# A minibinder at the surface of a YdhG-like domain

A protein surface that mixes aromatic rings with polar loops poses a double problem. A binder has to cover the rings with side chains of complementary shape, and it has to replace the hydrogen bonds that polar groups give up when they leave water. The site considered here, on a YdhG-like domain-containing protein from Bacillota, is such a surface, and its partner is a 72-residue minibinder.

Target sequence: MEENRISFKTIDEYILQFPIEVQEILKTIRKVIKEAAPDAKEKISYQMPAFVLNGTLVYFAAFKNHIGFFPTSSGINAFKKELSEYKGGKGSVQFPLDKPIPYELISKIVTFRVAENVKKVESKIKKKSSK

Starting binder sequence: QFFLPYLFSPFAAELFKIYLRAIREGKMTKEEAALEMAKEYLKENPEGKSGLITQDELDVQSDFFYFLFELN

The predicted pose of the binder on its target:
Amino acid sequence: MEENRISFKTIDEYILQFPIEVQEILKTIRKVIKEAAPDAKEKISYQMPAFVLNGTLVYFAAFKNHIGFFPTSSGINAFKKELSEYKGGKGSVQFPLDKPIPYELISKIVTFRVAENVKKVESKIKKKSSK
Amino acid sequence: QFFLPYLFSPFAAELFKIYLRAIREGKMTKEEAALEMAKEYLKENPEGKSGLITQDELDVQSDFFYFLFELN
């Protein structure tokens, strides 16, 4: 009856798997995203904390030495200058745990992604109604 | 190390072992393995709708698996 305790369904459960110092960082990231995207829904997607608002908004995850922040390629590209000091990939950026986490930058990126996702839905509705 | 034993379905765990071995044997780079694993994972993962793999999902999952390979 206990063989599935490593499976988590909520961001709360995900956070509990880490040392207390990392838990506090993850809670703060979660709070920053919720404040920037108050209408977004939380979920676990592909075993990562995720926020959804008219499609995927962002993911985040803790790794041994960094936070992985995944705002997708558009979020990365839009903030390429501000993210230039960090390692990253096409859809990701790494925030080292031994340095301050840039919470204000995370907020700005999430705000951008919200606007992007809302705009996509509005464009889809206008396209249908213009016929 | 944080994630290795606990995070994946049996399918994802098996993929990780296969690709990690290919990296260690010099048959693939971490970048190649992360991309190929992400493609297989998203294709077979029950969360994704069949045929609805987006480029955003692929980029994110490829980066995620790359970070895991870096740890091993």

All structures and effects on binding described here come from computational prediction, not from experiment. Each round applies a pair of changes to the working design, meaning the best binder so far, so an outcome belongs to the pair and any division of credit is an inference.

## The third helix and the target's glycine-rich loop

Round 1 introduces D56S and D63Y, and predicted binding is far worse than that of the starting design. Both positions lie in the binder's third helix. Binder D56 originally rests against target T72, while binder D63 hydrogen-bonds to the backbone of target K90, G91 and S92 and to the S92 side chain. A small carboxylate suits a loop that offers backbone amides, and a tyrosine probably cannot take its place. The variant has no reliable modelled pose and is set aside.

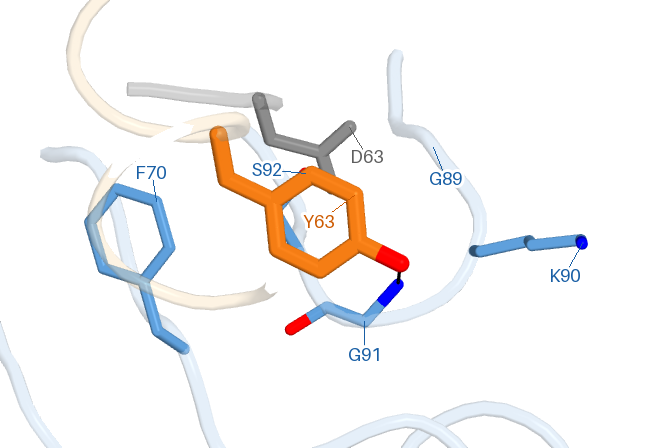
Binder change D63Y, with the old side chain in gray, the new one in orange and target F70, G89, K90, G91 and S92 in blue. The close-ups each come from a single predicted structure, whose polar contacts are dashed; the discussion ignores those that don't recur across predictions.

In round 2, D63W with E70D is predicted to be strongly unfavorable for binding. Tryptophan puts a bulky ring where the aspartate meets the loop, and shortening binder E70, farther along the helix, may strain its salt bridge to target K87. Both explanations rest on the old contacts, since the variant cannot be placed with confidence.

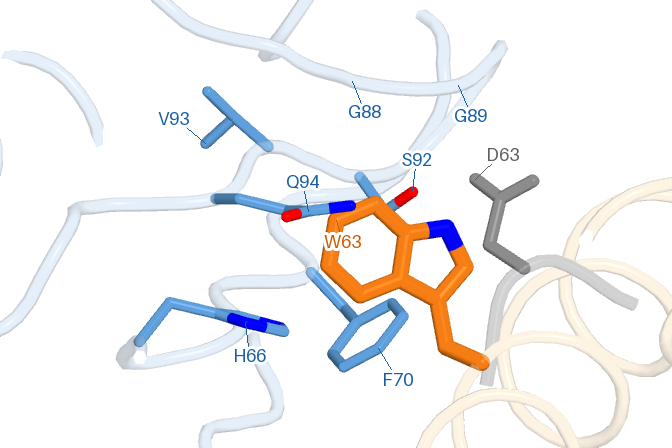
Binder change D63W beside target H66, F70, G88, G89, S92 and Q94.

V60N and D63S, in round 3, make predicted binding much weaker. Binder V60 normally lies against target Y59 and F70, a nonpolar setting poorly suited to an amide. Serine at binder position 63 adds no bulk, but it lacks the charge and reach of aspartate. Either loss could matter, and again no dependable pose emerges.

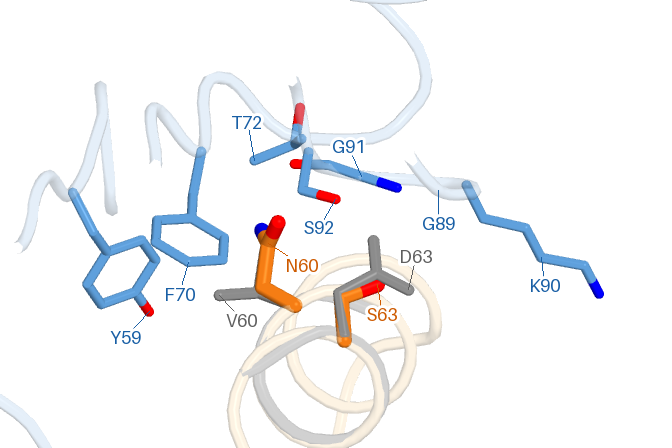
Binder changes V60N and D63S, laid onto the earlier design's pose, near target Y59, F70, T72 and G89 to S92.

## The third helix and the target's aromatic patch

After P46S and F67Y in round 4, modelled binding is better than that of the starting design. Binder Y67 keeps the phenylalanine's packing against target F63, F70, S92 and Q94 and adds a hydrogen bond to S92, as befits a side chain where rings meet polar groups. Binder S46, in a loop, now grazes target Y46, and binder L71 gains contact with target K64. The tyrosine hydroxyl is a plausible source of the gain, though not an isolated one. Both changes enter the working design.

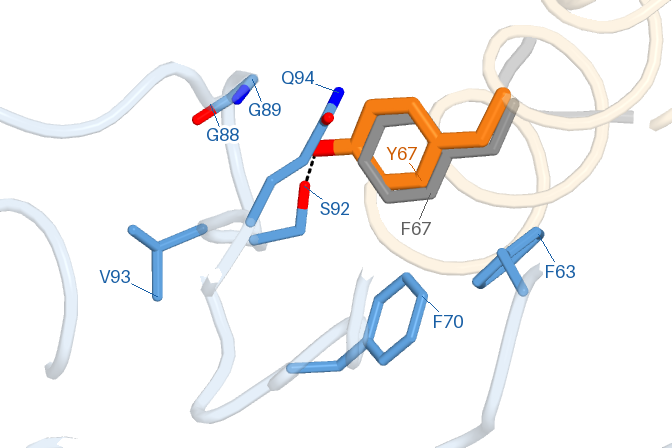
Binder change F67Y among target F63, F70, S92 and Q94.

Round 5 pairs E14R with L71E, a combination predicted to favor binding. Binder E71 still lies against target F63 and K64, and it also hydrogen-bonds to the K64 backbone. Glutamate can pack with its methylene groups while accepting a bond at its tip. Position 14, in the binder's first helix, has no persistent contact before or after, though a longer-range effect of its charge remains possible. Both changes are kept.

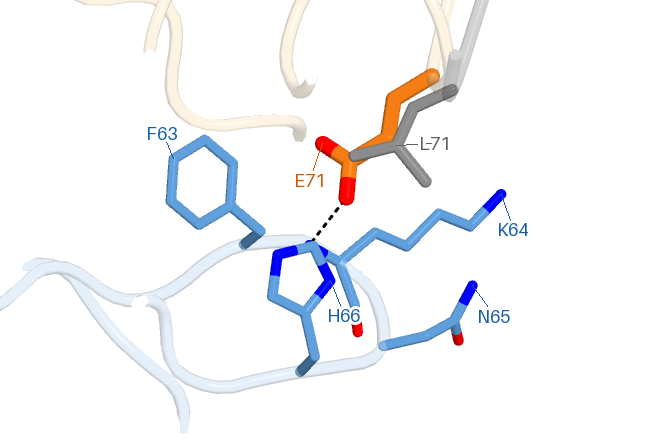
Binder change L71E next to target F63, K64, N65 and H66.

In round 6, P5H and V60W make computed binding far weaker. In the binder's N-terminal loop, H5 hydrogen-bonds to target Q17, where the proline only brushes target Q47. Binder W60 reaches target Y46 and M48 as well as Y59 and F70, but binder E57 loses its packing on target Y46. The indole may be too large for the valine's space, so that its added contacts come at the expense of the helix's fit.

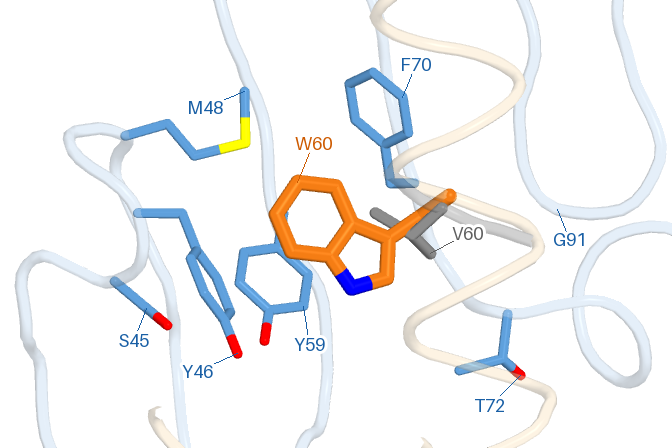
Binder change V60W among target Y46, M48, Y59 and F70.

## Target Y46 and the glycine-rich loop

With F3V and Y41A, in round 7, binding is expected to be worse than that of the working design. Binder position 3 gives up only a glancing contact with target A62. In the binder's second helix, alanine scarcely reaches target Y46, against which Y41 packs. Binder E47, in the following loop, also loses its contacts with target S45 and the bond from its own backbone to target Y46. The ring of binder Y41 may therefore both cover the target and support this loop.

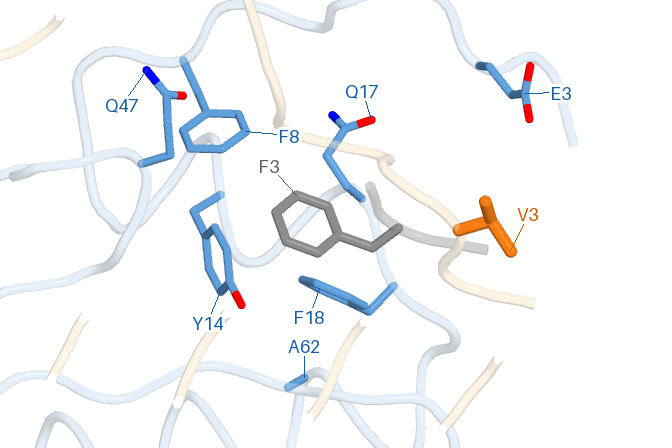
Binder change F3V with target F8, Y14, Q17, F18, Q47 and A62.

K49P and Q61M, in round 8, are favorable for modelled binding. Binder M61, in the third helix, packs against target Y46 as the glutamine does, and binder position 49 has no lasting contact in either form. The contacts alone thus do not explain the gain. Methionine may offer the ring a less polar surface, or proline may stiffen the binder's loop. Both changes are carried forward.

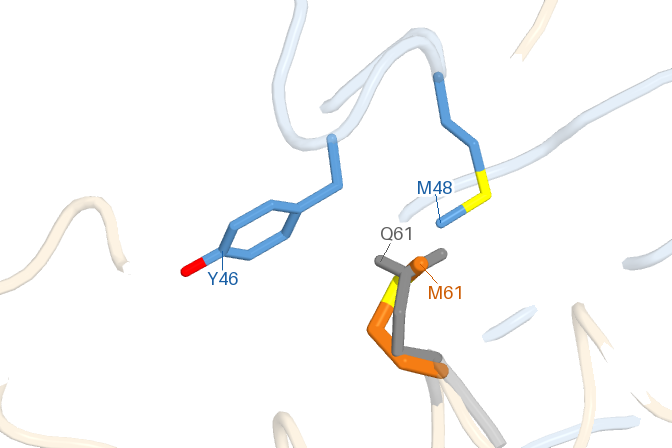
Binder change Q61M beside target Y46 and M48.

Round 9 brings E57Y and D63N, which make predicted binding much weaker. The first removes a third-helix glutamate that packs against and hydrogen-bonds to target Y46. The second preserves the aspartate's shape but removes its charge and turns an acceptor into a donor, probably a poor match for the target's backbone amides. With no trustworthy pose, the new contacts are unknown.

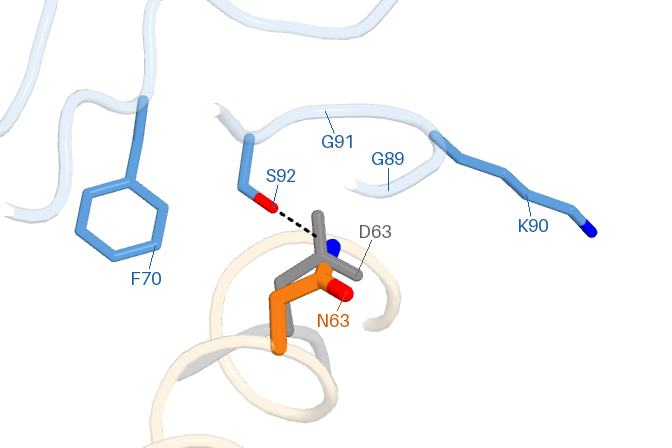
Binder change D63N facing target F70, G89, K90, G91 and S92.

Computed binding after S9K and Y41D, in round 10, is worse than that of the working design. Binder K9 gains only a faint contact with target R5. Binder D41 merely skims target Y46 and Q47, and binder E47 loses its bond to the Y46 backbone. As with alanine, removing the ring at binder position 41 coincides with a looser neighboring loop, which strengthens the case for a supporting role.

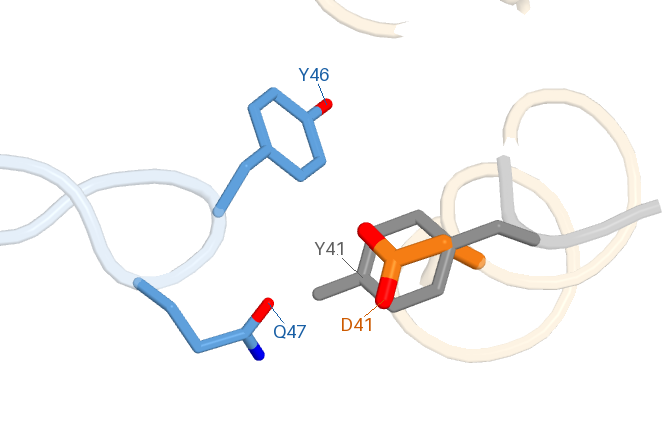
Binder change Y41D near target Y46 and Q47.

In round 11, S46D with D63S is predicted to be highly unfavorable. Binder position 46 keeps its marginal contact with target Y46. Binder S63 touches target F70 and still hydrogen-bonds to the S92 side chain, but the bonds to the backbone of target K90, G91 and S92 are gone. Because the partner change alters so little at the interface, this is the clearest suggestion that the aspartate's value lies in holding the loop backbone.

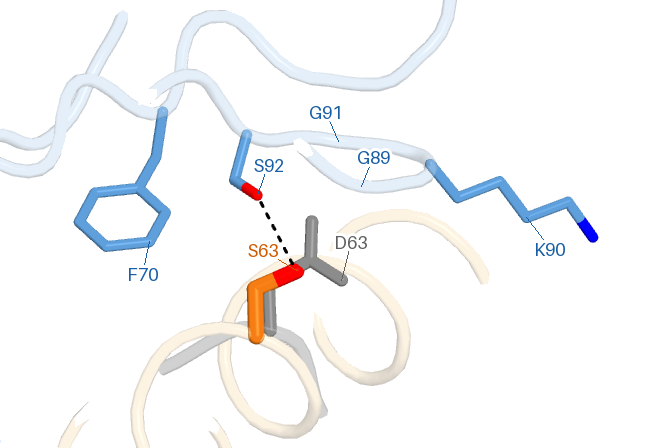
Binder change D63S with target F70 and G89 to S92.

P10Y and L42W, in round 12, weaken modelled binding. Position 10, in the binder's first helix, loses a slight contact with target M1. Binder W42, in the second helix, packs against target Y46 as the leucine does, yet binder E47 loses its hydrogen bonds with that residue. The larger ring may preserve its own contact while displacing the adjacent loop.

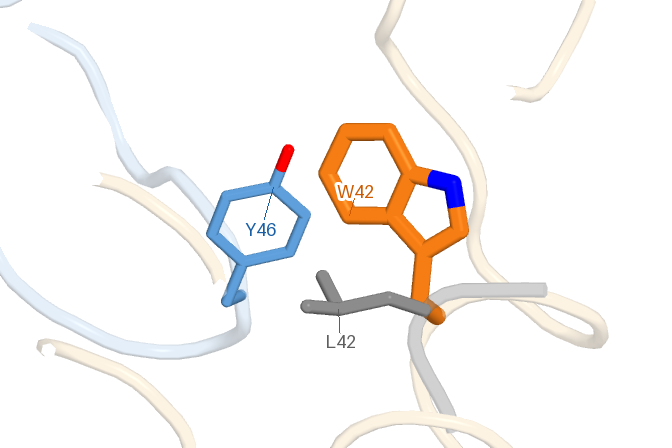
Binder change L42W beside target Y46.

## Polar contacts around target S92 and S45

Round 13 applies R14E and Y67W, and predicted binding falls below that of the working design. Binder W67 retains target F63, F70 and Q94 and reaches G88, but it loses H66 and S92, including the tyrosine's hydrogen bond. That loss is a reasonable explanation, although the return of a negative charge at binder position 14, still without steady contact, may contribute.

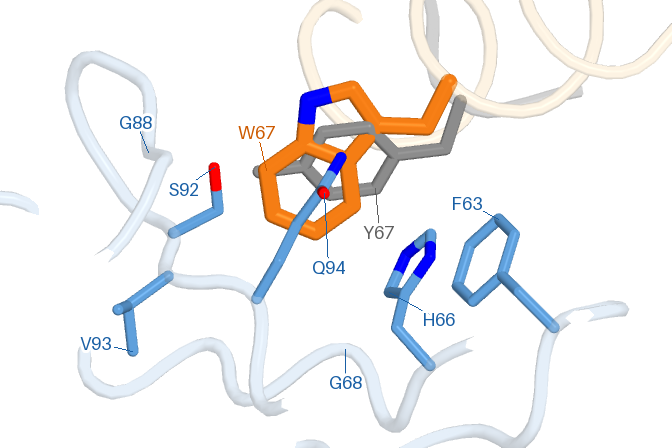
Binder change Y67W among target F63, H66, G88, S92 and Q94.

In round 14, E47F and D56N are unfavorable for computed binding. Binder E47 forms a salt bridge with target K43 and hydrogen bonds with target S45 and Y46, whereas phenylalanine finds no stable contact there. Binder N56 stays against target T72, and binder N45 gains packing on target Y46. The loss of the glutamate's polar network seems the likelier cause.

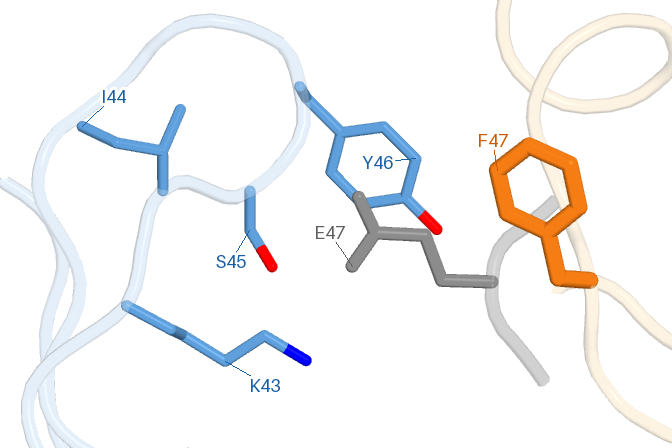
Binder change E47F near target K43, I44, S45 and Y46.

## The binder's N-terminal loop and third helix

P5F and E44K, in round 15, make no appreciable difference to predicted binding. Binder P5 only grazes target I6, F8 and Q17, while F5 settles against target F8, Y14, Q17 and F18. Position 44, in the binder's second helix, has no steady contact either way. The contacts do not show why the extra aromatic packing brings no benefit, and the working design stands.

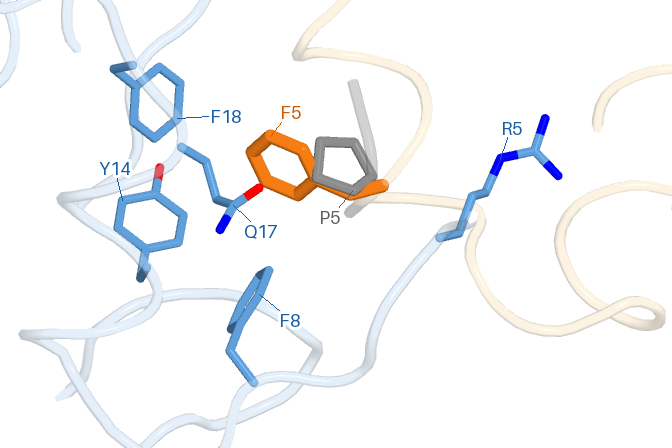
Binder change P5F with target F8, Y14, Q17 and F18.

After Y67N and E71Y in round 16, modelled binding is on par with that of the working design. Binder N67 gives up target F70 and S92 but hydrogen-bonds to target H66 and Q94. Binder Y71 spreads along target F63 to H66, exchanging the bond to the K64 backbone for bonds to H66 and the N65 backbone. A ring gained at one position may offset a ring lost a helical turn away. Neither change is kept.

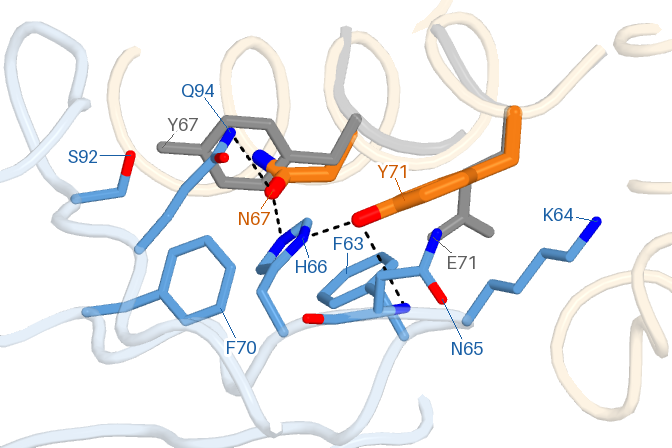
Binder changes Y67N and E71Y with target F63 to H66, F70, S92 and Q94.

In round 17, P5L with R14K is predicted to be roughly neutral. Binder L5 packs against target F8, Q17 and F18, and binder K14 preserves a positive charge without a persistent contact. As with phenylalanine, more nonpolar contact at binder position 5 appears to be tolerated without being rewarded, and the pair is not adopted.

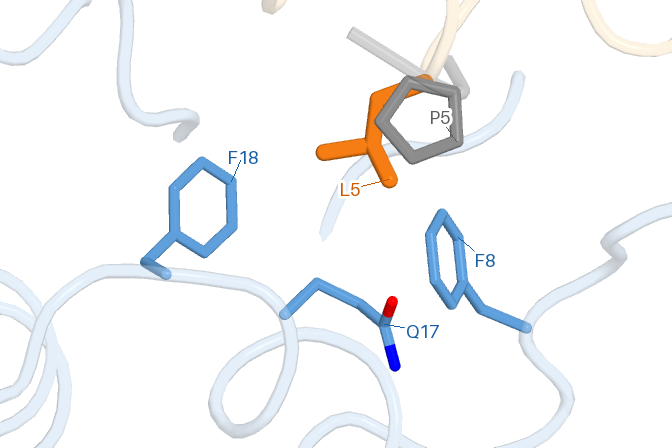
Binder change P5L beside target F8, Q17 and F18.

Y6F and E57Y, in round 18, make expected binding far weaker. Binder F6 lies against target Y14, Q17, F18 and A62 but lacks the tyrosine's hydrogen bond to Y14. Binder Y57 only brushes target Y46, T56 and Y59, in place of the glutamate's bond and packing with Y46. E57Y also accompanies the large decline in round 9, which casts suspicion on it, though each time its partner alters a hydrogen-bonding residue too.

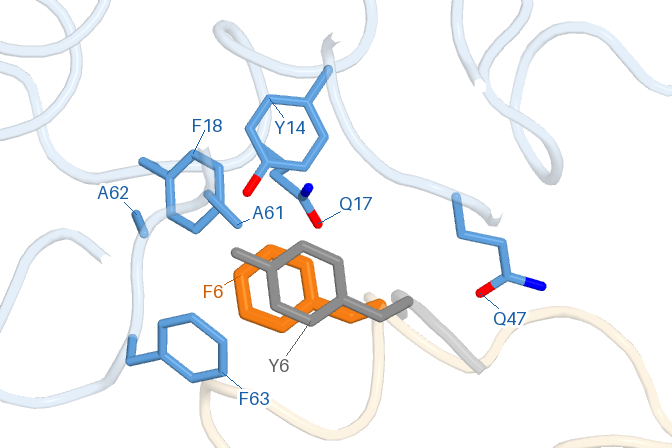
Binder change Y6F among target Y14, Q17, F18 and A62.

## The interface as a whole

The best design is the one reached in round 8, carrying E14R, P46S, K49P, Q61M, F67Y and L71E. Its predicted binding is far better than that of the starting design, and its interface is modelled with confidence.

Final binder sequence: QFFLPYLFSPFAARLFKIYLRAIREGKMTKEEAALEMAKEYLKENSEGPSGLITQDELDVMSDFFYYLFEEN

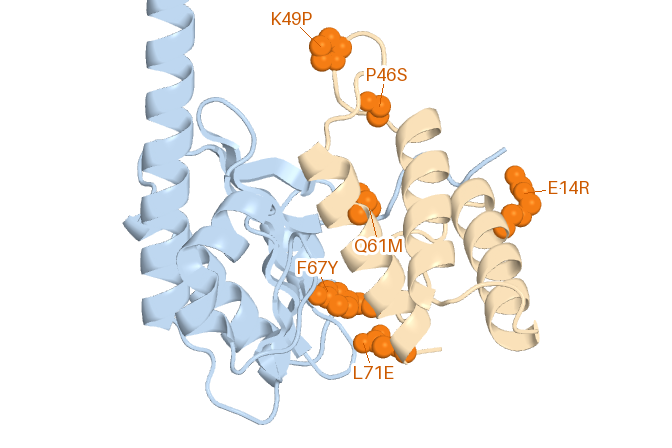
The final complex, with the target in pale blue, the binder in pale orange and the side chains that differ from the start as orange spheres.

The predictions favor a third helix that combines precise polar contacts with closely fitted packing. The strongest evidence is for aspartate at binder position 63, facing the backbone of target K90 to S92, since every pair that replaces it fares far worse. Beside it, a compact nonpolar residue such as binder V60 suits target Y59 and F70. Binder F64 and L68 complete the aromatic packing and binder E70 pairs with target K87, though their individual contributions are untested. Binder positions 67 and 71 are more adaptable and seem to prefer side chains that both pack and hydrogen-bond, with tyrosine and glutamate doing about as well as asparagine and tyrosine.

Around target Y46, the predictions favor an aromatic residue at binder position 41, leucine at 42 and glutamates at 47 and 57, along with the pairing of methionine at 61 and proline at 49. They argue against tryptophan at binder positions 42, 60 and 67, against small residues at 41, and against trading the carboxylates at 47, 57 or 63 for rings. The hydroxyl of binder Y6 is prudent to keep, while added packing at binder position 5 offers no evident gain. On this surface, predicted binding is best served by changes that leave the existing hydrogen bonds intact.